Nanobody design against a Methanolacinia flavodoxin/nitric oxide synthase

The target is flavodoxin/nitric oxide synthase from Methanolacinia, possibly a single domain of it: MKSLIVYHSETGNTRRVAEYIHEKTDSDIIELNPEKKYSRIGMYTSGIKRALMQQGDEIGISNIDLSNYDIVIIGTPVWGGHPTPVVNAGLGIIKEAKGKKAVAFATYRGSEGETLNILRKRLEDAGMNVLGAYGFSEKETEDSGKIDEMIKEAGL

The starting nanobody, numbered sequentially along its chain: QVQLQESGGGLVQPGGSLRLSCAASGSLSGNYIMGWYRQDPGKGRELVALIDDDGDTNYAGSVKGRFTISRDNAKNTVYLEMSSLKPEDTAVYYCNAFLYTSLSDFEQFWGQGTQVTVSS

This is the structural model for those sequences.
Amino acid sequence: MKSLIVYHSETGNTRRVAEYIHEKTDSDIIELNPEKKYSRIGMYTSGIKRALMQQGDEIGISNIDLSNYDIVIIGTPVWGGHPTPVVNAGLGIIKEAKGKKAVAFATYRGSEGETLNILRKRLEDAGMNVLGAYGFSEKETEDSGKIDEMIKEAGL
Amino acid sequence: QVQLQESGGGLVQPGGSLRLSCAASGSLSGNYIMGWYRQDPGKGRELVALIDDDGDTNYAGSVKGRFTISRDNAKNTVYLEMSSLKPEDTAVYYCNAFLYTSLSDFEQFWGQGTQVTVSS
């Protein structure tokens, strides 16, 4: 099974989970980044508002082509109970997704809110078979046993 | 704390119009987003429209150009003006308020919903 990890991380929690999956599996990995780096103040002001409004930010790539993949793994931090604007943009540039498998995960400090539901809906609307959606608290991003369970349940 | 009351739902023929209202009561101050979601029986809620405290909006693709969200901050009320209604718009419409102070500190409030039925 050929897999691709696509994720956004600002504080490293989501990156830690994504990199663990990459190291444990034969998966390719893409980190999504905003074209303009977020300031700390911008994240807490305009950034969170754009997440809540379910808007996408400009990112440095224009295409995520799944033609050579069987499954995509989408990872996001939780901003105000929502995916980040970077992940929203990334979902909008996925190509050749119909009939492919997907797994979503989110990392959070307080609550995951609507994040996993939004990710599942967006992936299903793209015609994908969502195998699961998983939340990781900040401590759980360092829990290899929990990450290994997600990997196993995704068939990786 | 915050209570949301929807009104304005009903039965309408295809091509018709309705205006939904959502009045907020209680402590609704600071940074907040309001909006409308809808739900068919047996399905999850889907976004319809959002409006932030600056009046900026976002719409689901299926309603863009037909629905307009607006707010009256003096009355703490959000409106959804629906036109060119289709049978596919039939759903329970829920008002939502999202109050936040940080990336991890937020509260979400839902109304009880108002039925919109588009049928000939």

All structures and interface effects here are computed predictions, not measurements.

Trial 1 pairs I33Y in CDR1 with F98I in CDR3. The binder's I33 rests on target L52 and M53, and its F98 on target L52, G80 and H82. Predicted affinity is lower, so both swaps are dropped. No reliable pose emerges, and the loss can't be assigned to either one.

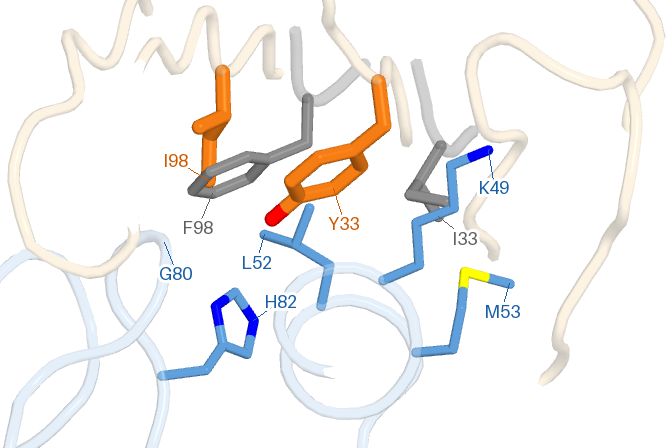
Binder swaps I33Y and F98I near target L52, M53, G80 and H82, with old side chains gray, new ones orange and target residues blue. Throughout, dashed lines are the polar contacts of just the one model drawn; only those that persist from model to model count as bonds in the text.

Trial 2 is N58F in CDR2, where the asparagine hydrogen-bonds to the backbone of target M53. This is expected to be a much weaker binder. Its placement is uncertain, but phenylalanine's side chain cannot make that bond, which may be the cost.

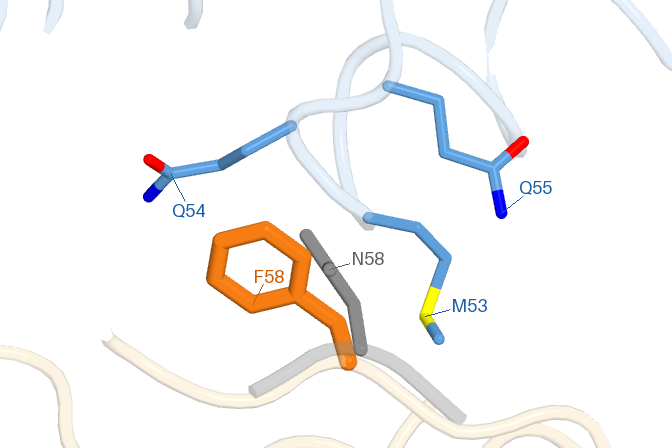
N58F beside target M53, Q54 and Q55.

Trial 3 combines L50S in CDR2 with L103Y in CDR3. Binder L50 touches target M53, while L103 lies against target M43, Y44, I48 and W79, its backbone hydrogen-bonded to G80. Predicted binding is greatly reduced, with no dependable pose. Both swaps add a hydroxyl at a hydrophobic contact, and either could be responsible.

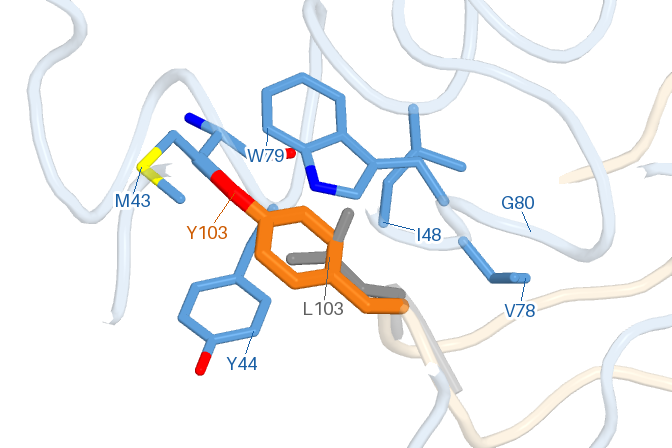
L103Y among target M43, Y44, I48, W79 and G80.

Trial 4 changes the same two leucines with L50I and L103F. Predicted affinity is about the same, and the starting design stays. The binder shifts: I50 meets target K49, while F103 contacts target M43, Y44, G47 and W79 and keeps the G80 bond. This hydrophobic pair seems tolerated, though opposing effects could be cancelling.

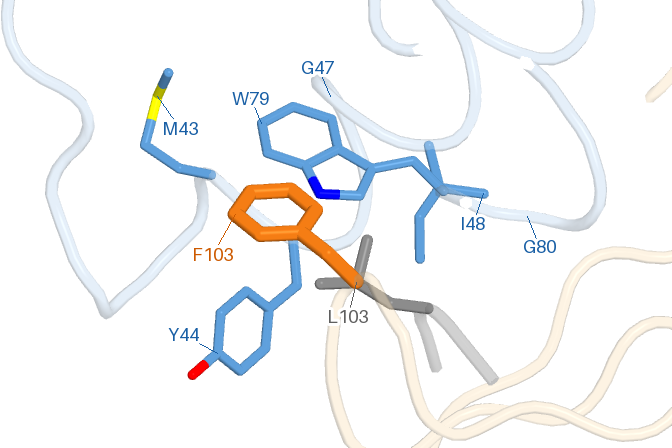
L103F among target M43, Y44, G47, I48, W79 and G80.

Trial 5 is S102L, at a CDR3 serine that just grazes target I48. Predicted binding is essentially unchanged, and the swap is not kept. Leucine also only brushes I48, so its extra hydrophobic surface probably goes unused.

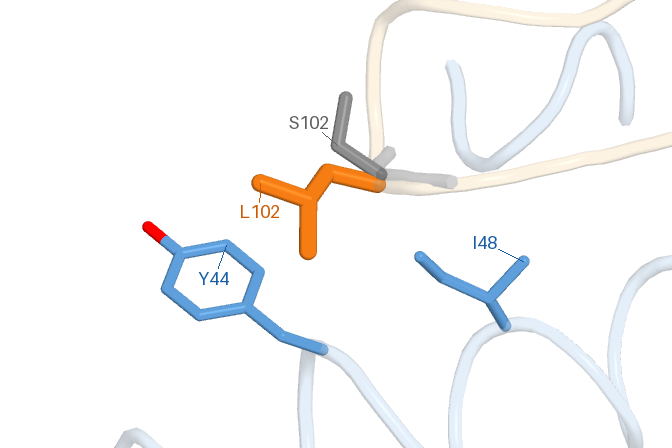
S102L near target Y44 and I48.

Trial 6 makes D53S in CDR2 and F98L. Binder D53 forms a salt bridge with target K49, and F98 sits on target L52, G80 and H82. Predicted affinity is higher, making this the best design so far, with both swaps carried forward. In a shifted pose, S53 has no lasting contact and L98 meets target I48, L52 and G80. Binder I33 moves off target M53 onto I48 and K49, framework L47 picks up M53, and binder D54 also loses its bridge to K49. A better fit against the target helix may outweigh the lost bridges, but neither swap can be credited alone.

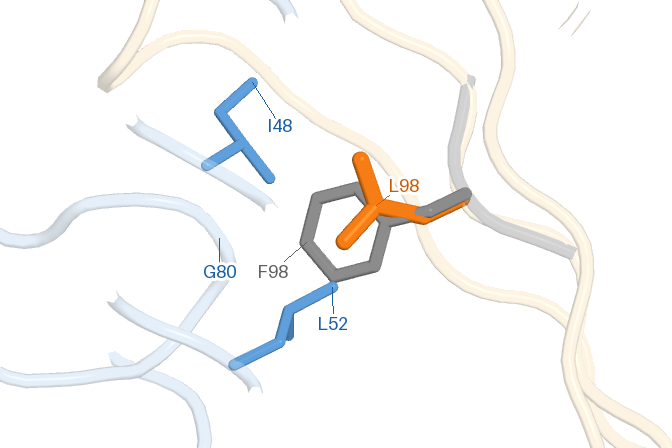
F98L near target I48, L52 and G80, with the old binder overlaid on the new pose.

Trial 7 is L50A, at a leucine that now lies against target K49 and L52. Predicted affinity falls far below that of the best design so far. Alanine touches only target M53, and the binder slides, taking its I33 off target I48 and K49. A large aliphatic side chain probably supports the pose, consistent with the earlier serine and isoleucine variants.

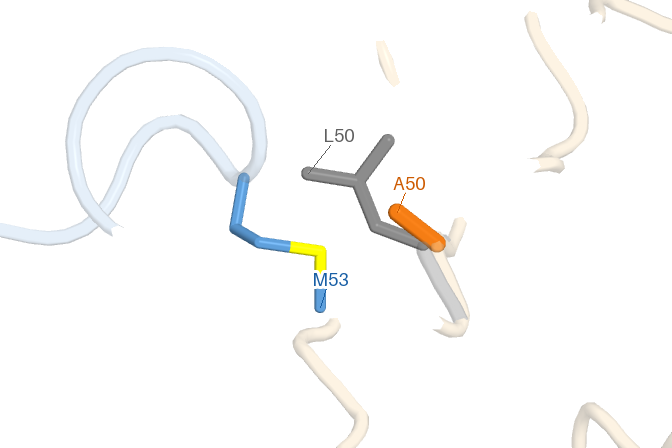
L50A beside target M53, with the old binder overlaid on the new pose.

Trial 8 is T101Y in CDR3, where threonine lightly touches target Y44. Predicted binding holds about level, so threonine stays. The tyrosine only skims target I41, and binder Y100 loses its contact with target Y44.

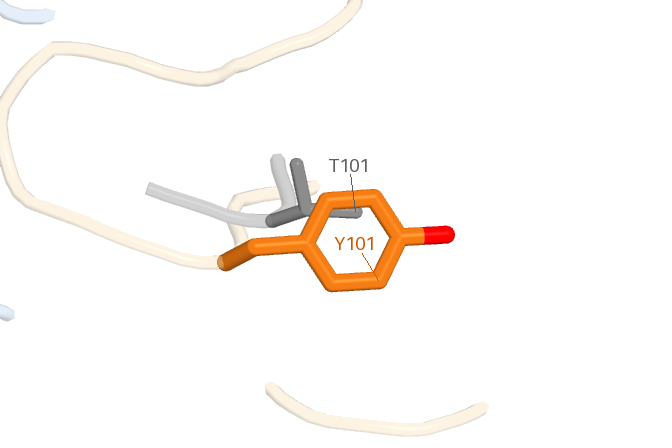
T101Y, with no target residue near enough to draw.

Trial 9 is N58V. In the current pose the asparagine hydrogen-bonds to target K49 and lies against K49 and M53. The result is expected to be a far weaker binder, and it has no trustworthy pose. Valine is much smaller than phenylalanine yet fares similarly, suggesting that the missing polar amide matters more than size.

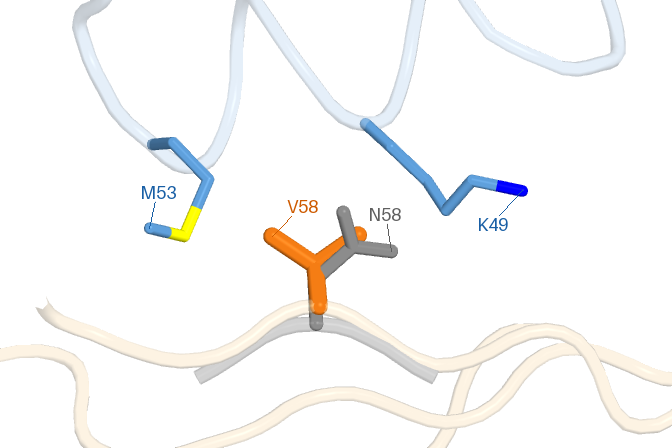
N58V beside target K49 and M53.

Trial 10 is Y100N, replacing a CDR3 tyrosine that covers target Y44, T45 and I48 and hydrogen-bonds to T45. Predicted affinity hardly moves, and tyrosine is retained. Asparagine makes no consistent contact, and binder L98 loses target I48. The contacts don't explain why this costs so little.

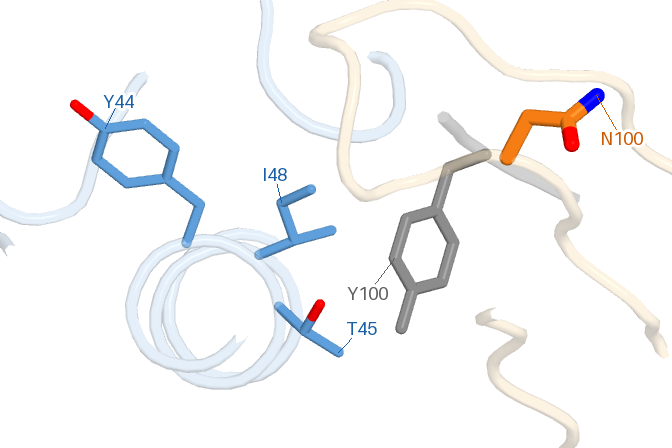
Y100N near target Y44, T45 and I48.

Trial 11 is T101W, again replacing the threonine at the edge of target Y44. Predicted binding is improved, and this becomes the best design so far. Tryptophan itself scarcely touches Y44, but binder D105 gains a salt bridge with target R109. The benefit may come indirectly through the shape of CDR3, though the contacts don't show why tyrosine lacked this effect.

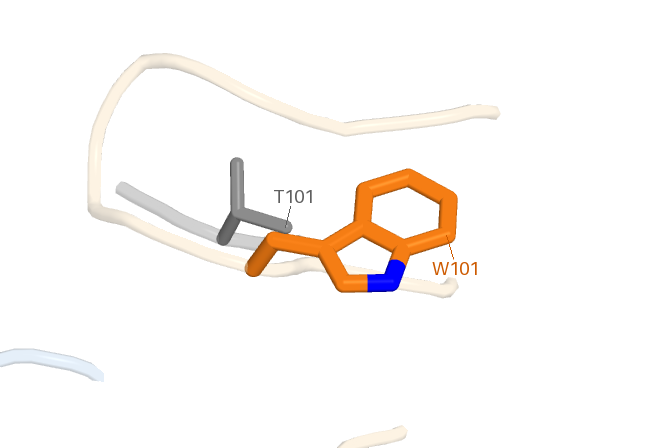
T101W, with no target residue near enough to draw.

Trial 12 brings D52E and D56Q together in CDR2. Binder D52 touches target T45 and forms a salt bridge with K49, which D56 only brushes. Predicted affinity is much lower, and no convincing pose is found. Glutamate may be too long for the bridge, or removing a negative charge near the lysine may hurt.

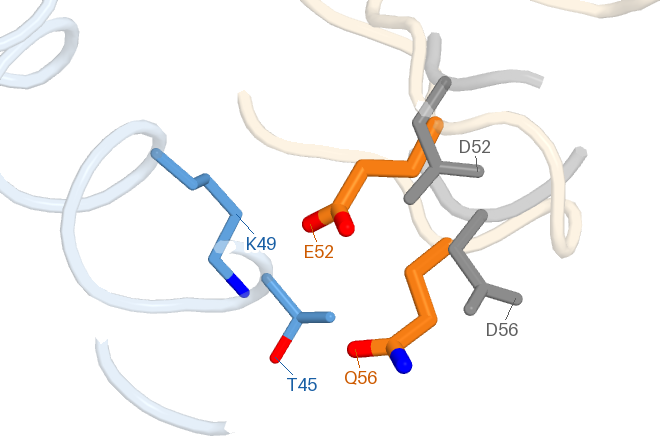
D52E and D56Q near target T45 and K49.

Trial 13 is L103F on its own, at a leucine now contacting target Y44, G47 and W79. This is expected to be a much stronger binder, and it takes over as the best design so far. The ring keeps those contacts and adds target Y38 and M43. The residue's backbone bonds to target G80, and binder S104 gains a hydrogen bond to the backbone of target V78. Phenylalanine likely fills this aromatic pocket better and seats the loop. In trial 4, the accompanying L50I or the different background may have masked the benefit.

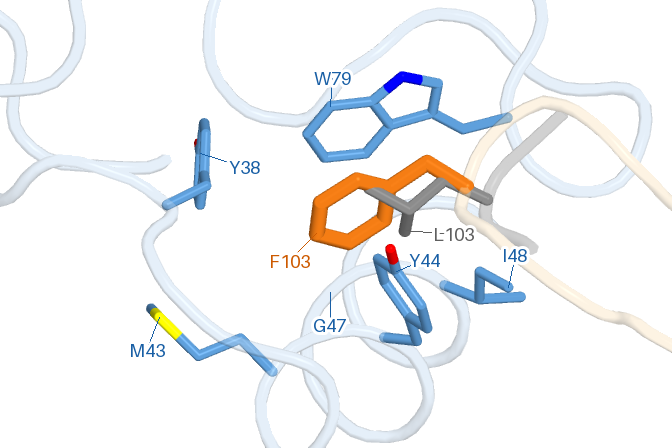
L103F among target Y38, M43, Y44, G47, I48 and W79.

Trial 14 is S104F, at the CDR3 serine that bonds to the target's V78 backbone and touches R109. Predicted binding is reduced, so serine stays. Phenylalanine still meets R109, but the hydrogen bond is gone and binder L98 loses target L52. A small hydroxyl side chain seems better suited to this spot.

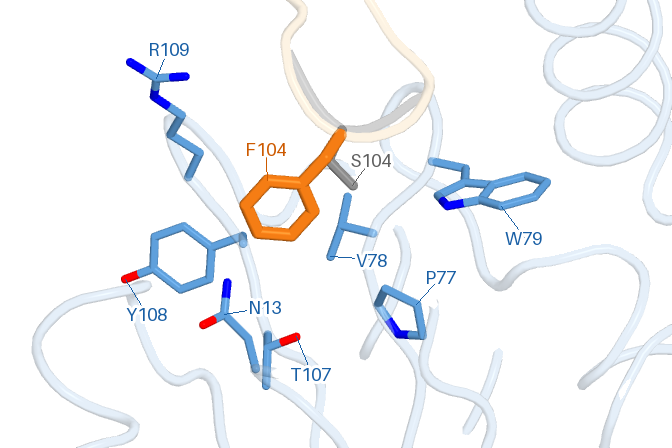
S104F near target V78, W79, Y108 and R109.

Trial 15 is S102Q, at a serine now resting on target Y44. Predicted affinity drops sharply, and the swap is discarded. Glutamine makes only glancing contact with target T11, Y44 and I48. Binder I33 gains target T45, but F103 loses its bond to target G80 and S104 loses target R109. Glutamine probably unsettles the loop. Leucine was tolerated here before the pose changed, so size alone may not explain it.

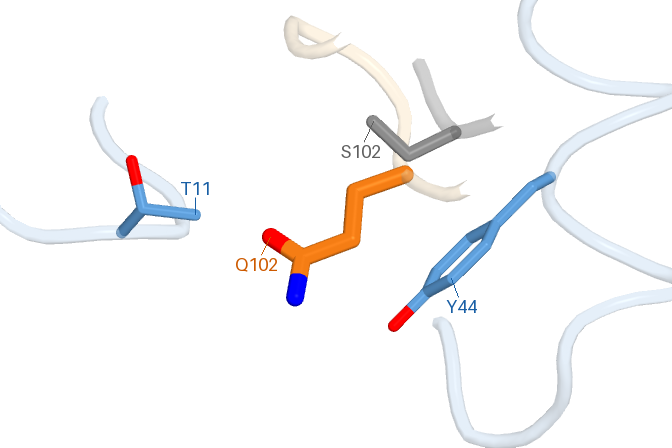
S102Q near target T11 and Y44.

The best design overall comes from trial 13 and carries D53S, F98L, T101W and L103F. Its modelled interface is confident, and its predicted affinity is far higher than the starting design's: QVQLQESGGGLVQPGGSLRLSCAASGSLSGNYIMGWYRQDPGKGRELVALIDSDGDTNYAGSVKGRFTISRDNAKNTVYLEMSSLKPEDTAVYYCNALLYWSFSDFEQFWGQGTQVTVSS

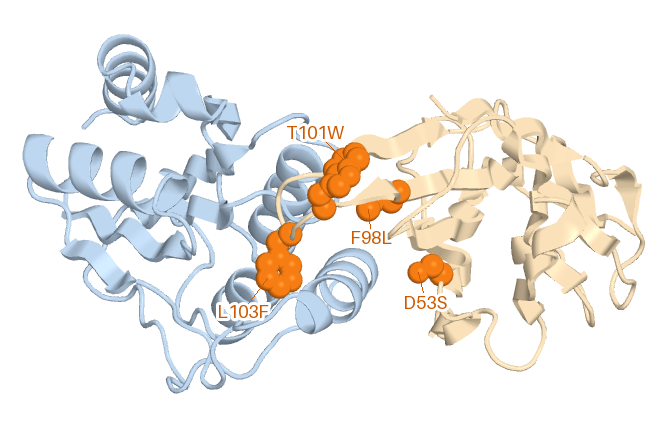
The final complex, with the target pale blue, the binder pale orange and side chains that differ from the start as orange spheres.

Against this target, the predictions favor a CDR3 anchored by phenylalanine at binder position 103, in the pocket formed by target Y38, M43, Y44, G47 and W79, with a backbone bond to G80. Around it, they favor serines at binder 102 and 104, tryptophan at 101, and D105 paired with target R109. Binder Y100 makes many contacts but appears replaceable.

Along the target helix bearing I48, K49, L52 and M53, the favored design offers aliphatic side chains from binder I33, L47, L50 and L98. Target K49 takes its polar partners from binder D52 and N58, while the bridges from binder 53 and 54 seem dispensable. The predictions argue against shrinking binder L50, making 58 hydrophobic, placing glutamine at 102 or phenylalanine at 104, and the pairs I33Y with F98I, L50S with L103Y, and D52E with D56Q.